Designing a minibinder for a Pandoraea membrane protein

A tyrosine, with its broad aromatic ring, marks the site on this Pandoraea membrane protein, where a helix meets neighboring loops. The binder is a helical protein of 66 residues. All structures and outcomes here come from comparing computed models, and none is measured.

Target sequence: MEPECEKYVNPTPVAAATSAPVKRITLDASLLFGFNQFALSDLRPEGRAKLDSIAASLGDNVAHGERIKVAGYTDRIGSQAYNQQLSLHRAQTVRDYFASRGIDAHRIDAVGMGSANPVSSECPDGRSTAAVQCLAVDRRVTIETVPVVASQPH

Starting binder: QSDLEALEDFGEWLAENPNAKPSDLDPKRIARFYEAAKKSGSERANFAYELIKKHFDLAQAEAARQ

In silico complex, binder last:
């Protein structure tokens, strides 16, 4: 199975246009999600505070017509189908929160990547406590700006 | 075994079997799963509960149409 790699920003061809810098932020799932009093709401107060800071920094990008991609990830524990759904849910939760803070939801793409593109290495097999802790870095959300596509000379 | 373990196992099974109609899922078991998810405080458990509840509600709606 081919992994979904992080995309890089290509410079605009030929034209003298300058593309805006790509912002790429990675947040641990343990910072964003976790214990809450309600079964259907899982953003932690610390996670909300971090997302508020990020949303403020994205204002110029969205004002300039850029899109925001939010990608959710899991570790390898569990089935592929379950991890796909959980990762999508993570991404959608962040997108919905950004929308509640005034970012146009039509500018935000939420995708679930399941257990693709692991960043952990040399973790124990199985799902022992040590394995789960070692795999923690794979449980994450990435938020990145997508520059305006196709530089136009006019 | 424990309600939390059963909840997470069932949620994972339903994700693998999206068209399944579990025959032993009833309101009492749903309530036990809710309490287990709430007590755990775990996002993973909360998500498993949501998935199970969605399947239960769909099955109830389908049964009512027959």
């Amino acid at each position: 199975m081919e992994p979904e790699c992080e995309k890089y920003v290509n410079p605009t061809p030929v034209a003298a246009a300058t593309s805006a810098p790509v912002k790429r932020i990675t947040l641990d799932a343990s910072l964003l999600f976790g214990f809450n009093q309600f079964a259907l709401s899982d953003l932690r107060p610390e996670g909300r505070a971090k997302l508020d800071s990020i949303a403020a920094s994205l204002g110029d990008n969205v004002a300039h017509g850029e899109r925001i991609k939010v990608a959710g990830y899991t570790d390898r524990i569990g089935s592929q189908a379950y991890n796909q759904q959980l990762s999508l849910h993570r991404a959608q939760t962040v997108r919905d929160y950004f929308a509640s803070r005034g970012i146009d939801a039509h500018r935000i793409d939420a995708v679930g990547m399941g257990s693709a593109n692991p960043v952990s290495s040399e973790c124990p097999d199985g799902r022992s406590t040590a394995a789960v802790q070692c795999l923690a870095v794979d449980r994450r959300v990435t938020i990145e700006t997508v520059p305006v596509v196709a530089s136009q000379p006019h | 075994q424990s309600d939390l373990e059963a909840l997470e196992d069932f949620g994972e099974w339903l994700a693998e079997n999206p068209n399944a109609k579990p025959s032993d899922l009833d309101p009492k078991r749903i309530a036990r799963f809710y309490e287990a998810a709430k007590k755990s405080g775990s996002e993973r458990a909360n998500f498993a509960y949501e998935l199970i509840k969605k399947h239960f509600d769909l099955a109830q709606a389908e049964a009512a149409r027959q």

At the outset, binder helix 1 lies against target Ser79, Ala81 and Tyr82, while helix 3 reaches Tyr82, Leu86, Arg90 and nearby loops. Each variant changes the template, meaning the best binder so far.

1. Does Lys38Ala + Arg44Thr disrupt association with the target? Lys38 grazes target Gln37; Arg44 rests on target Tyr82 and hydrogen-bonds to it and to the Ile77 backbone. Result: Yes, predicted association is severely disrupted. No reliable pose emerges, perhaps because threonine cannot match arginine's reach.

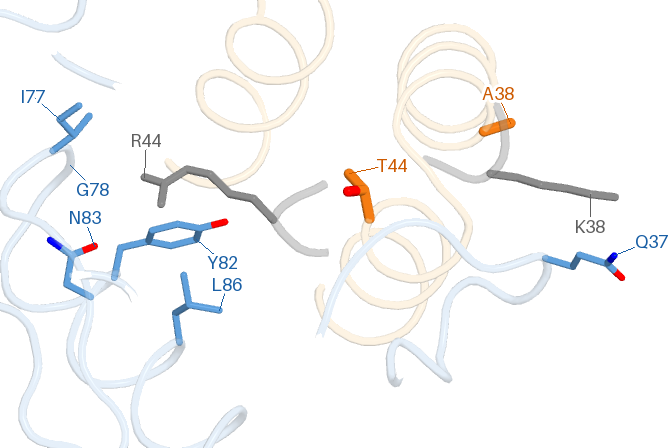
Arg44Thr + Lys38Ala overlaid on the template's pose, with old side chains gray, new ones orange, and target residues including Gln37, Ile77 and Tyr82 blue. The close-ups each come from a single predicted structure, whose polar contacts are dashed; the text goes by what most predictions agree on, which may be fewer bonds.

2. Can I order Glu12Met + Gly41Asn without worrying about losing binding? Glu12 leans on target Tyr82, and loop residue Gly41 skims target Gly34 and Phe35. Result: Yes, binding is predicted to hold steady, though the template stays. Met12 touches target Gly78 and Tyr82, suggesting that this contact needs no charge. Asn41 finds no lasting partner.

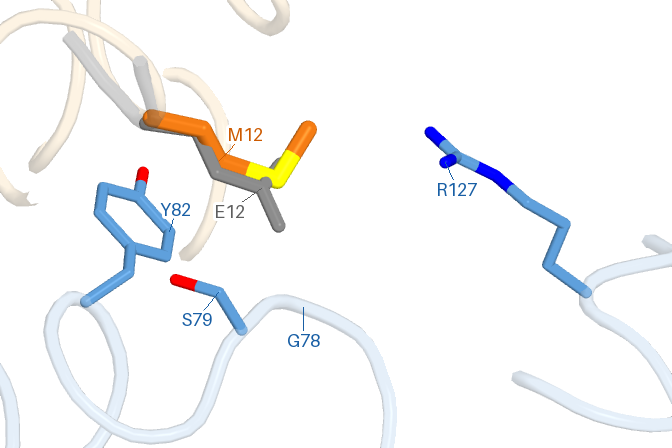
Glu12Met beside target Gly78, Ser79 and Tyr82.

3. Which is predicted to bind more strongly, Ser40Tyr + Glu43Met + Phe47His or the template? Ser40 has no stable contact, Glu43 meets target Phe33 and salt-bridges to Arg90, and Phe47 covers target Tyr82, Gln85, Leu86 and His89. Result: The template is predicted to be stronger. The variant's placement is uncertain; losing the charge pair or making the ring more polar could be responsible.

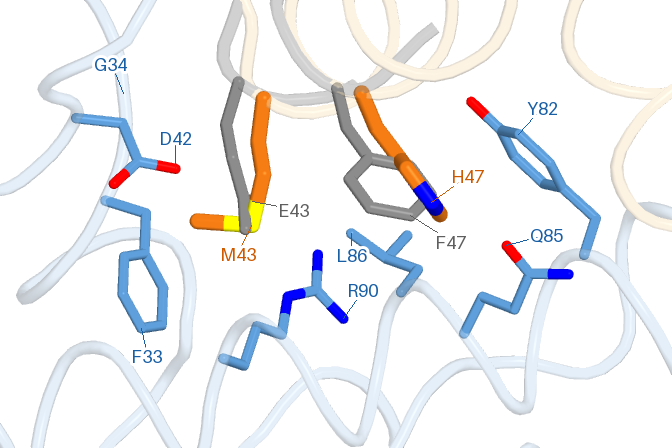
Glu43Met + Phe47His overlaid on the template's pose, near target Phe33, Tyr82 and Arg90.

4. Does Ala48Arg + Glu50Gln raise, lower or preserve binding? In helix 3, Ala48 brushes target Tyr82, and Glu50 just reaches target Ala39 and His89. Result: It sharply lowers predicted binding. The model settles on no clear arrangement, possibly because arginine crowds the space beside Tyr82.

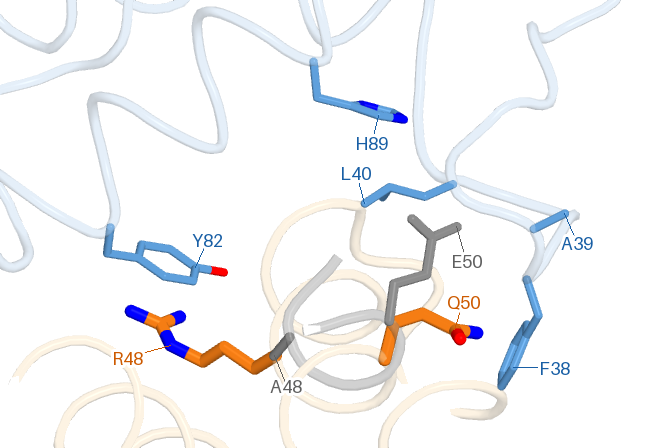
Ala48Arg + Glu50Gln with target Ala39, Tyr82 and His89.

5. Does Ser40Asp + Phe47Leu disrupt association? Ser40, in helix 2, lacks a regular partner, while Phe47 lies along the target helix from Tyr82 to His89. Result: Yes, modelled association weakens. There is no dependable pose, but leucine may cover that helix less fully than a flat phenyl ring does.

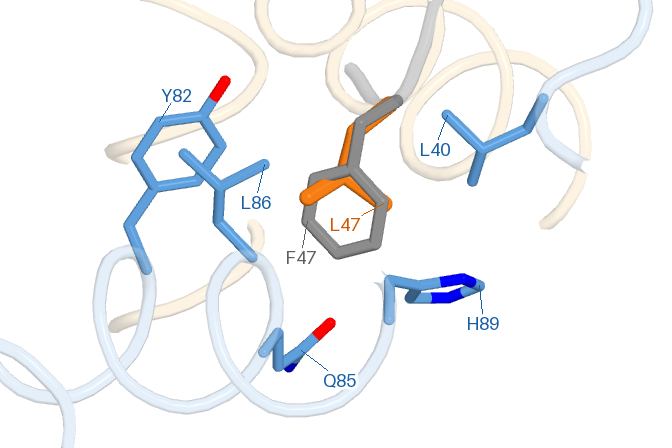
Phe47Leu facing target Tyr82, Gln85, Leu86 and His89.

6. Can I order Ala6Glu + Glu8Leu + Gly11Ala without risking binding? Of these helix 1 residues, only Gly11 reaches the target, lightly, at Tyr82. Result: Yes, binding is expected to improve, and this becomes the template. Ala11 and binder Leu51 now press against Tyr82, while Glu6 and Leu8 make no consistent contact. Alanine's methyl plausibly fills a gap and steadies the helix, though its effect is not isolated.

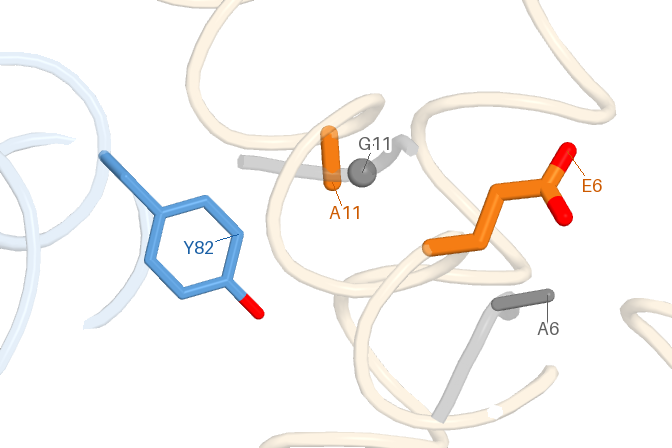
Gly11Ala + Ala6Glu with target Tyr82.

7. How does Glu43Asp + Glu50Leu rank against the template? Glu43 touches target Phe33 and pairs with Arg90; Glu50 now has no persistent contact. Result: The variant is predicted to be much stronger and becomes the template. Asp43 keeps both interactions despite nearing the like charge of target Asp42, and Leu50 grazes target Gln37 and Ala39. Binder Tyr34 and Ala37 gain contact with target Phe35, as does binder Arg44 with target Leu86. The two changes together may let the binder sit closer.

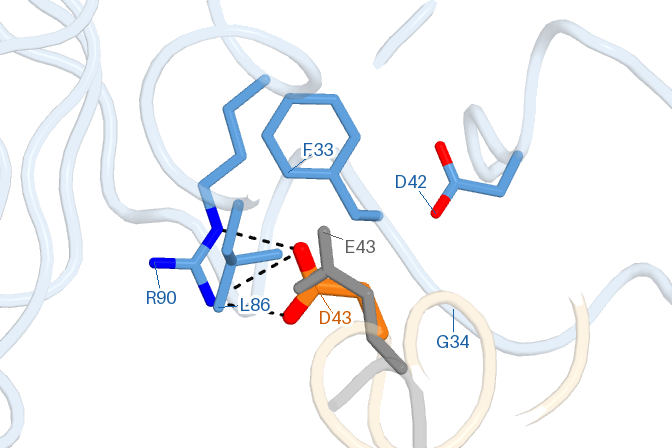
Glu43Asp among target Phe33, Asp42 and Arg90.

8. Does Ala15Pro + Arg44Gln raise, lower or preserve binding? Ala15 sits on target Ala81 and Tyr82; Arg44 engages target Ile77, Tyr82, Asn83 and Leu86. Result: It greatly lowers computed binding. No trustworthy pose is found. Proline may distort helix 1, and glutamine lacks arginine's length and charge.

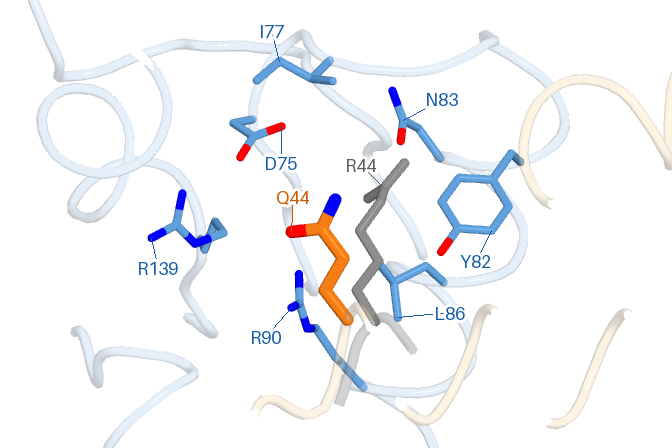
Arg44Gln near target Ile77, Tyr82 and Asn83.

9. Does Lys38Glu + Arg44Glu disrupt association? Lys38 lies against target Phe35, and Arg44's hydrogen-bond partners include target Asn83 and the Ile77 backbone. Result: Yes, predicted association is badly disrupted. The complex is poorly defined. Both charges are reversed, and glutamate's inability to donate a hydrogen bond to a backbone carbonyl may contribute.

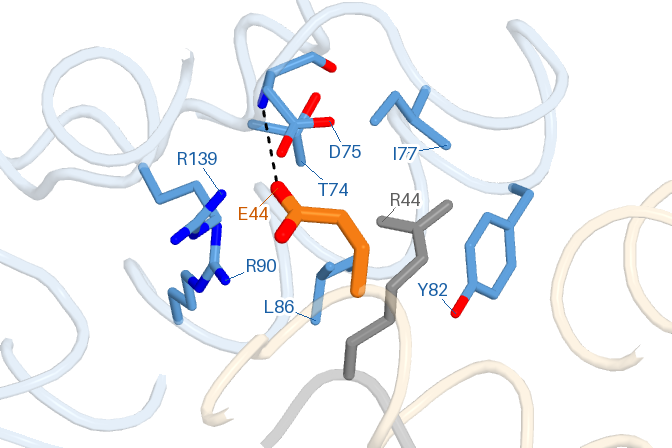
Arg44Glu near target Asp75, Ile77 and Tyr82.

10. Can I order Tyr34Trp + Arg44Met and expect to keep binding? Tyr34 touches target Phe35 and hydrogen-bonds to Gln37; Arg44 bridges target Ile77 and the Tyr82 helix. Result: No, predicted binding drops steeply. Both replacements retain their packing, and Met44 keeps the backbone hydrogen bond with Tyr82, but the bonds to target Gln37, Ile77 and Asn83 vanish. Packing alone therefore seems insufficient at one or both positions.

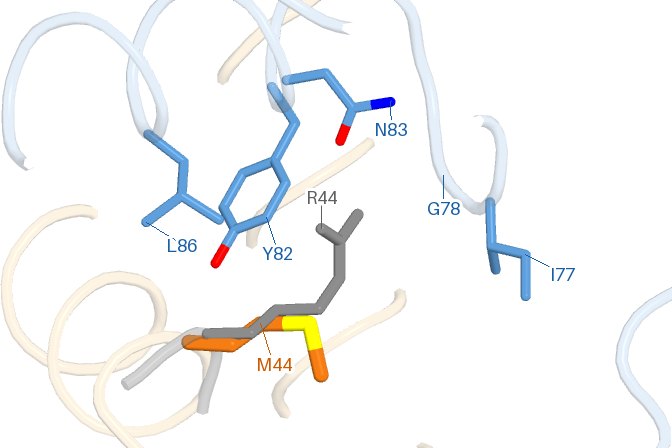
Arg44Met beside target Ile77, Tyr82, Asn83 and Leu86.

11. Which is expected to bind more strongly, Glu16Pro + Gly41Val + Leu50Ile or the template? The existing contacts are light: Glu16 with target Ser79 and Ala81, Gly41 with target Gly34 and Phe35, and Leu50 with target Gln37 and Ala39. Result: The template, by a wide predicted margin. Pro16 meets target Ala81 and Ile50 meets target Phe38, but Val41 disengages and binder Tyr34 loses target Gln37. Backbone strain from proline or valine may outweigh new hydrogen bonds from helix 1.

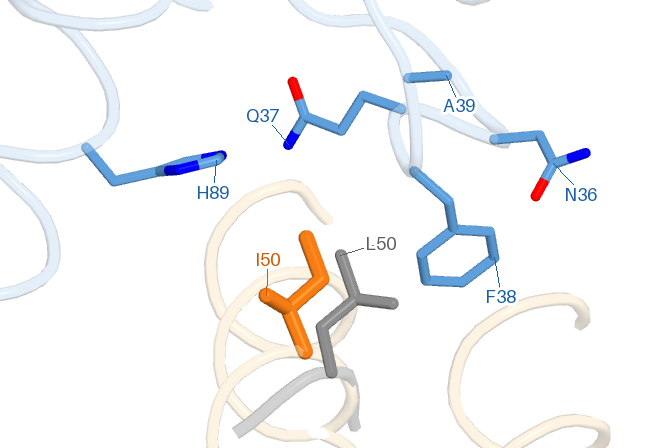
Leu50Ile near target Gln37, Phe38 and Ala39.

12. Does Ala11Phe + Asp43Gln + Leu50Thr raise, lower or preserve binding? Ala11 abuts target Tyr82, Asp43 pairs with target Arg90, and Leu50 skims target Gln37 and Ala39. Result: It lowers predicted binding drastically. The binder cannot be placed reliably; crowding at Tyr82 and loss of the salt bridge are both plausible causes.

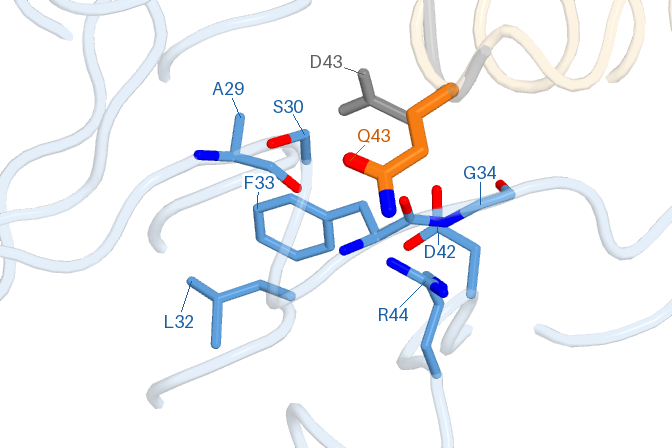
Asp43Gln overlaid on the template's pose, near target Phe33, Gly34 and Asp42.

13. Does Ala11Ile + Tyr34Met + Ala37Trp disrupt association? Ala11 contacts target Tyr82, while Tyr34 and Ala37 share target Phe35, with Tyr34 also bonding to target Gln37. Result: Yes, modelled association suffers heavily. No convincing pose remains, and the alanine sites may lack room for larger side chains.

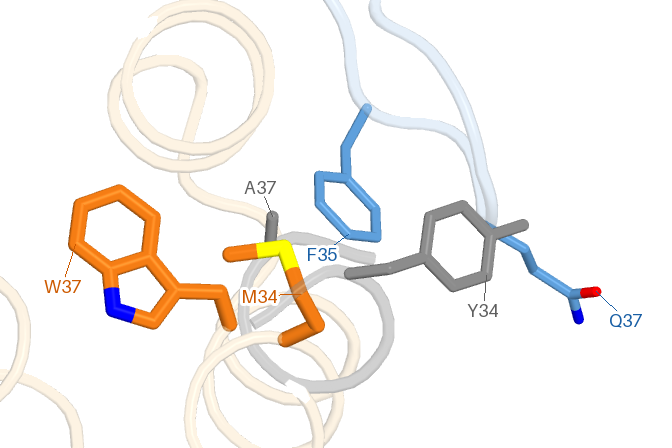
Tyr34Met + Ala37Trp with target Phe35 and Gln37.

14. Can I order Glu16Asp + Asn46Leu without sacrificing binding? Glu16 brushes target Ser79 and Ala81; Asn46 touches target Phe35 and hydrogen-bonds to the Gly34 backbone. Result: Yes, predicted binding improves, giving a new template. Asp16 hydrogen-bonds to Ser79, Leu46 rests against target Phe35 and Asp42, and binder Lys38 replaces Tyr34 as the partner of target Gln37. The shorter acid may align better with the serine, while leucine may suit the nonpolar ring.

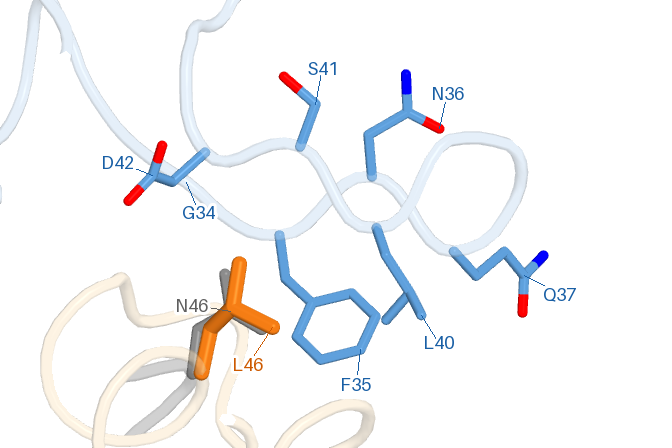
Asn46Leu beside target Gly34, Phe35 and Asp42.

15. How does Glu12Arg + Ala15Ser + Lys38Glu rank against the template? Glu12 lies over target Gly78, Ser79 and Tyr82, Ala15 meets target Ala81 and Tyr82, and Lys38 engages target Phe35 and Gln37. Result: The template is predicted to bind far more strongly. With the pose unresolved, contacts cannot explain the loss, though either charge reversal could contribute.

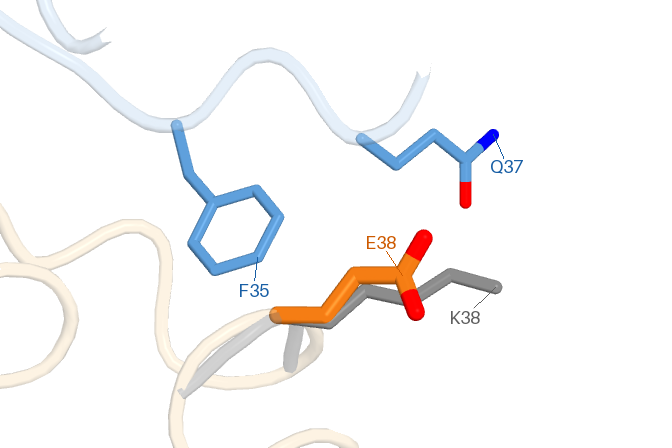
Lys38Glu overlaid on the template's pose, with target Phe35 and Gln37.

16. Does Arg44Val + Phe47Val raise, lower or preserve binding? Both original residues press on target Tyr82 and Leu86, and Arg44 also bonds to target Ile77 and Asn83. Result: It lowers computed binding markedly. No secure pose appears. Valine is probably too short for either role, and its branching is less favorable in a helix.

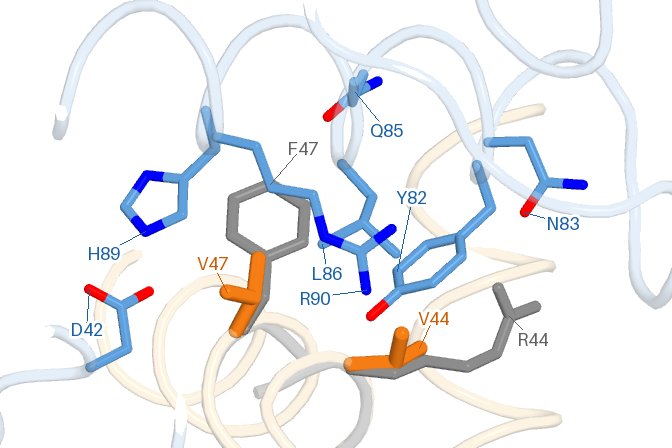
Arg44Val + Phe47Val facing target Tyr82, Asn83, Leu86 and His89.

The best design is variant 14, which has a confidently modelled interface and is predicted to bind far better than the start. It carries Ala6Glu + Glu8Leu + Gly11Ala + Glu16Asp + Glu43Asp + Asn46Leu + Glu50Leu.

Final binder: QSDLEELLDFAEWLADNPNAKPSDLDPKRIARFYEAAKKSGSDRALFAYLLIKKHFDLAQAEAARQ

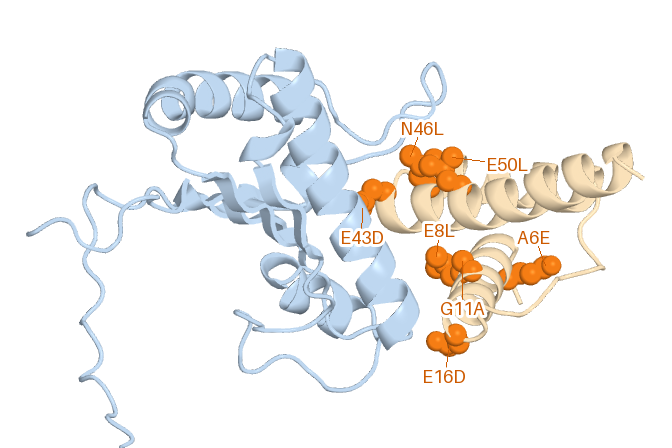
The final complex, with the target pale blue, the binder pale orange, and side chains that differ from the start as orange spheres.

The predictions favor a binder that surrounds target Tyr82. In helix 3, that means arginine at 44 for packing and hydrogen bonds, phenylalanine at 47 to cover the target helix, and an acid at 43, aspartate in the best design, to pair with target Arg90. Small alanines at binder positions 11, 15 and 48 fit closely around the tyrosine, whereas position 12 accepts glutamate or methionine.

Around target Phe35, the favored binder presents Tyr34, Ala37, Lys38, Gly41 and Leu46, and in helix 1 its Asp16 bonds to target Ser79. The models argue against replacing Arg44 or Phe47, neutralizing position 43, enlarging the interface alanines, reversing the charge at 38, or putting proline in helix 1. Because every variant combines changes, each of these preferences remains an inference.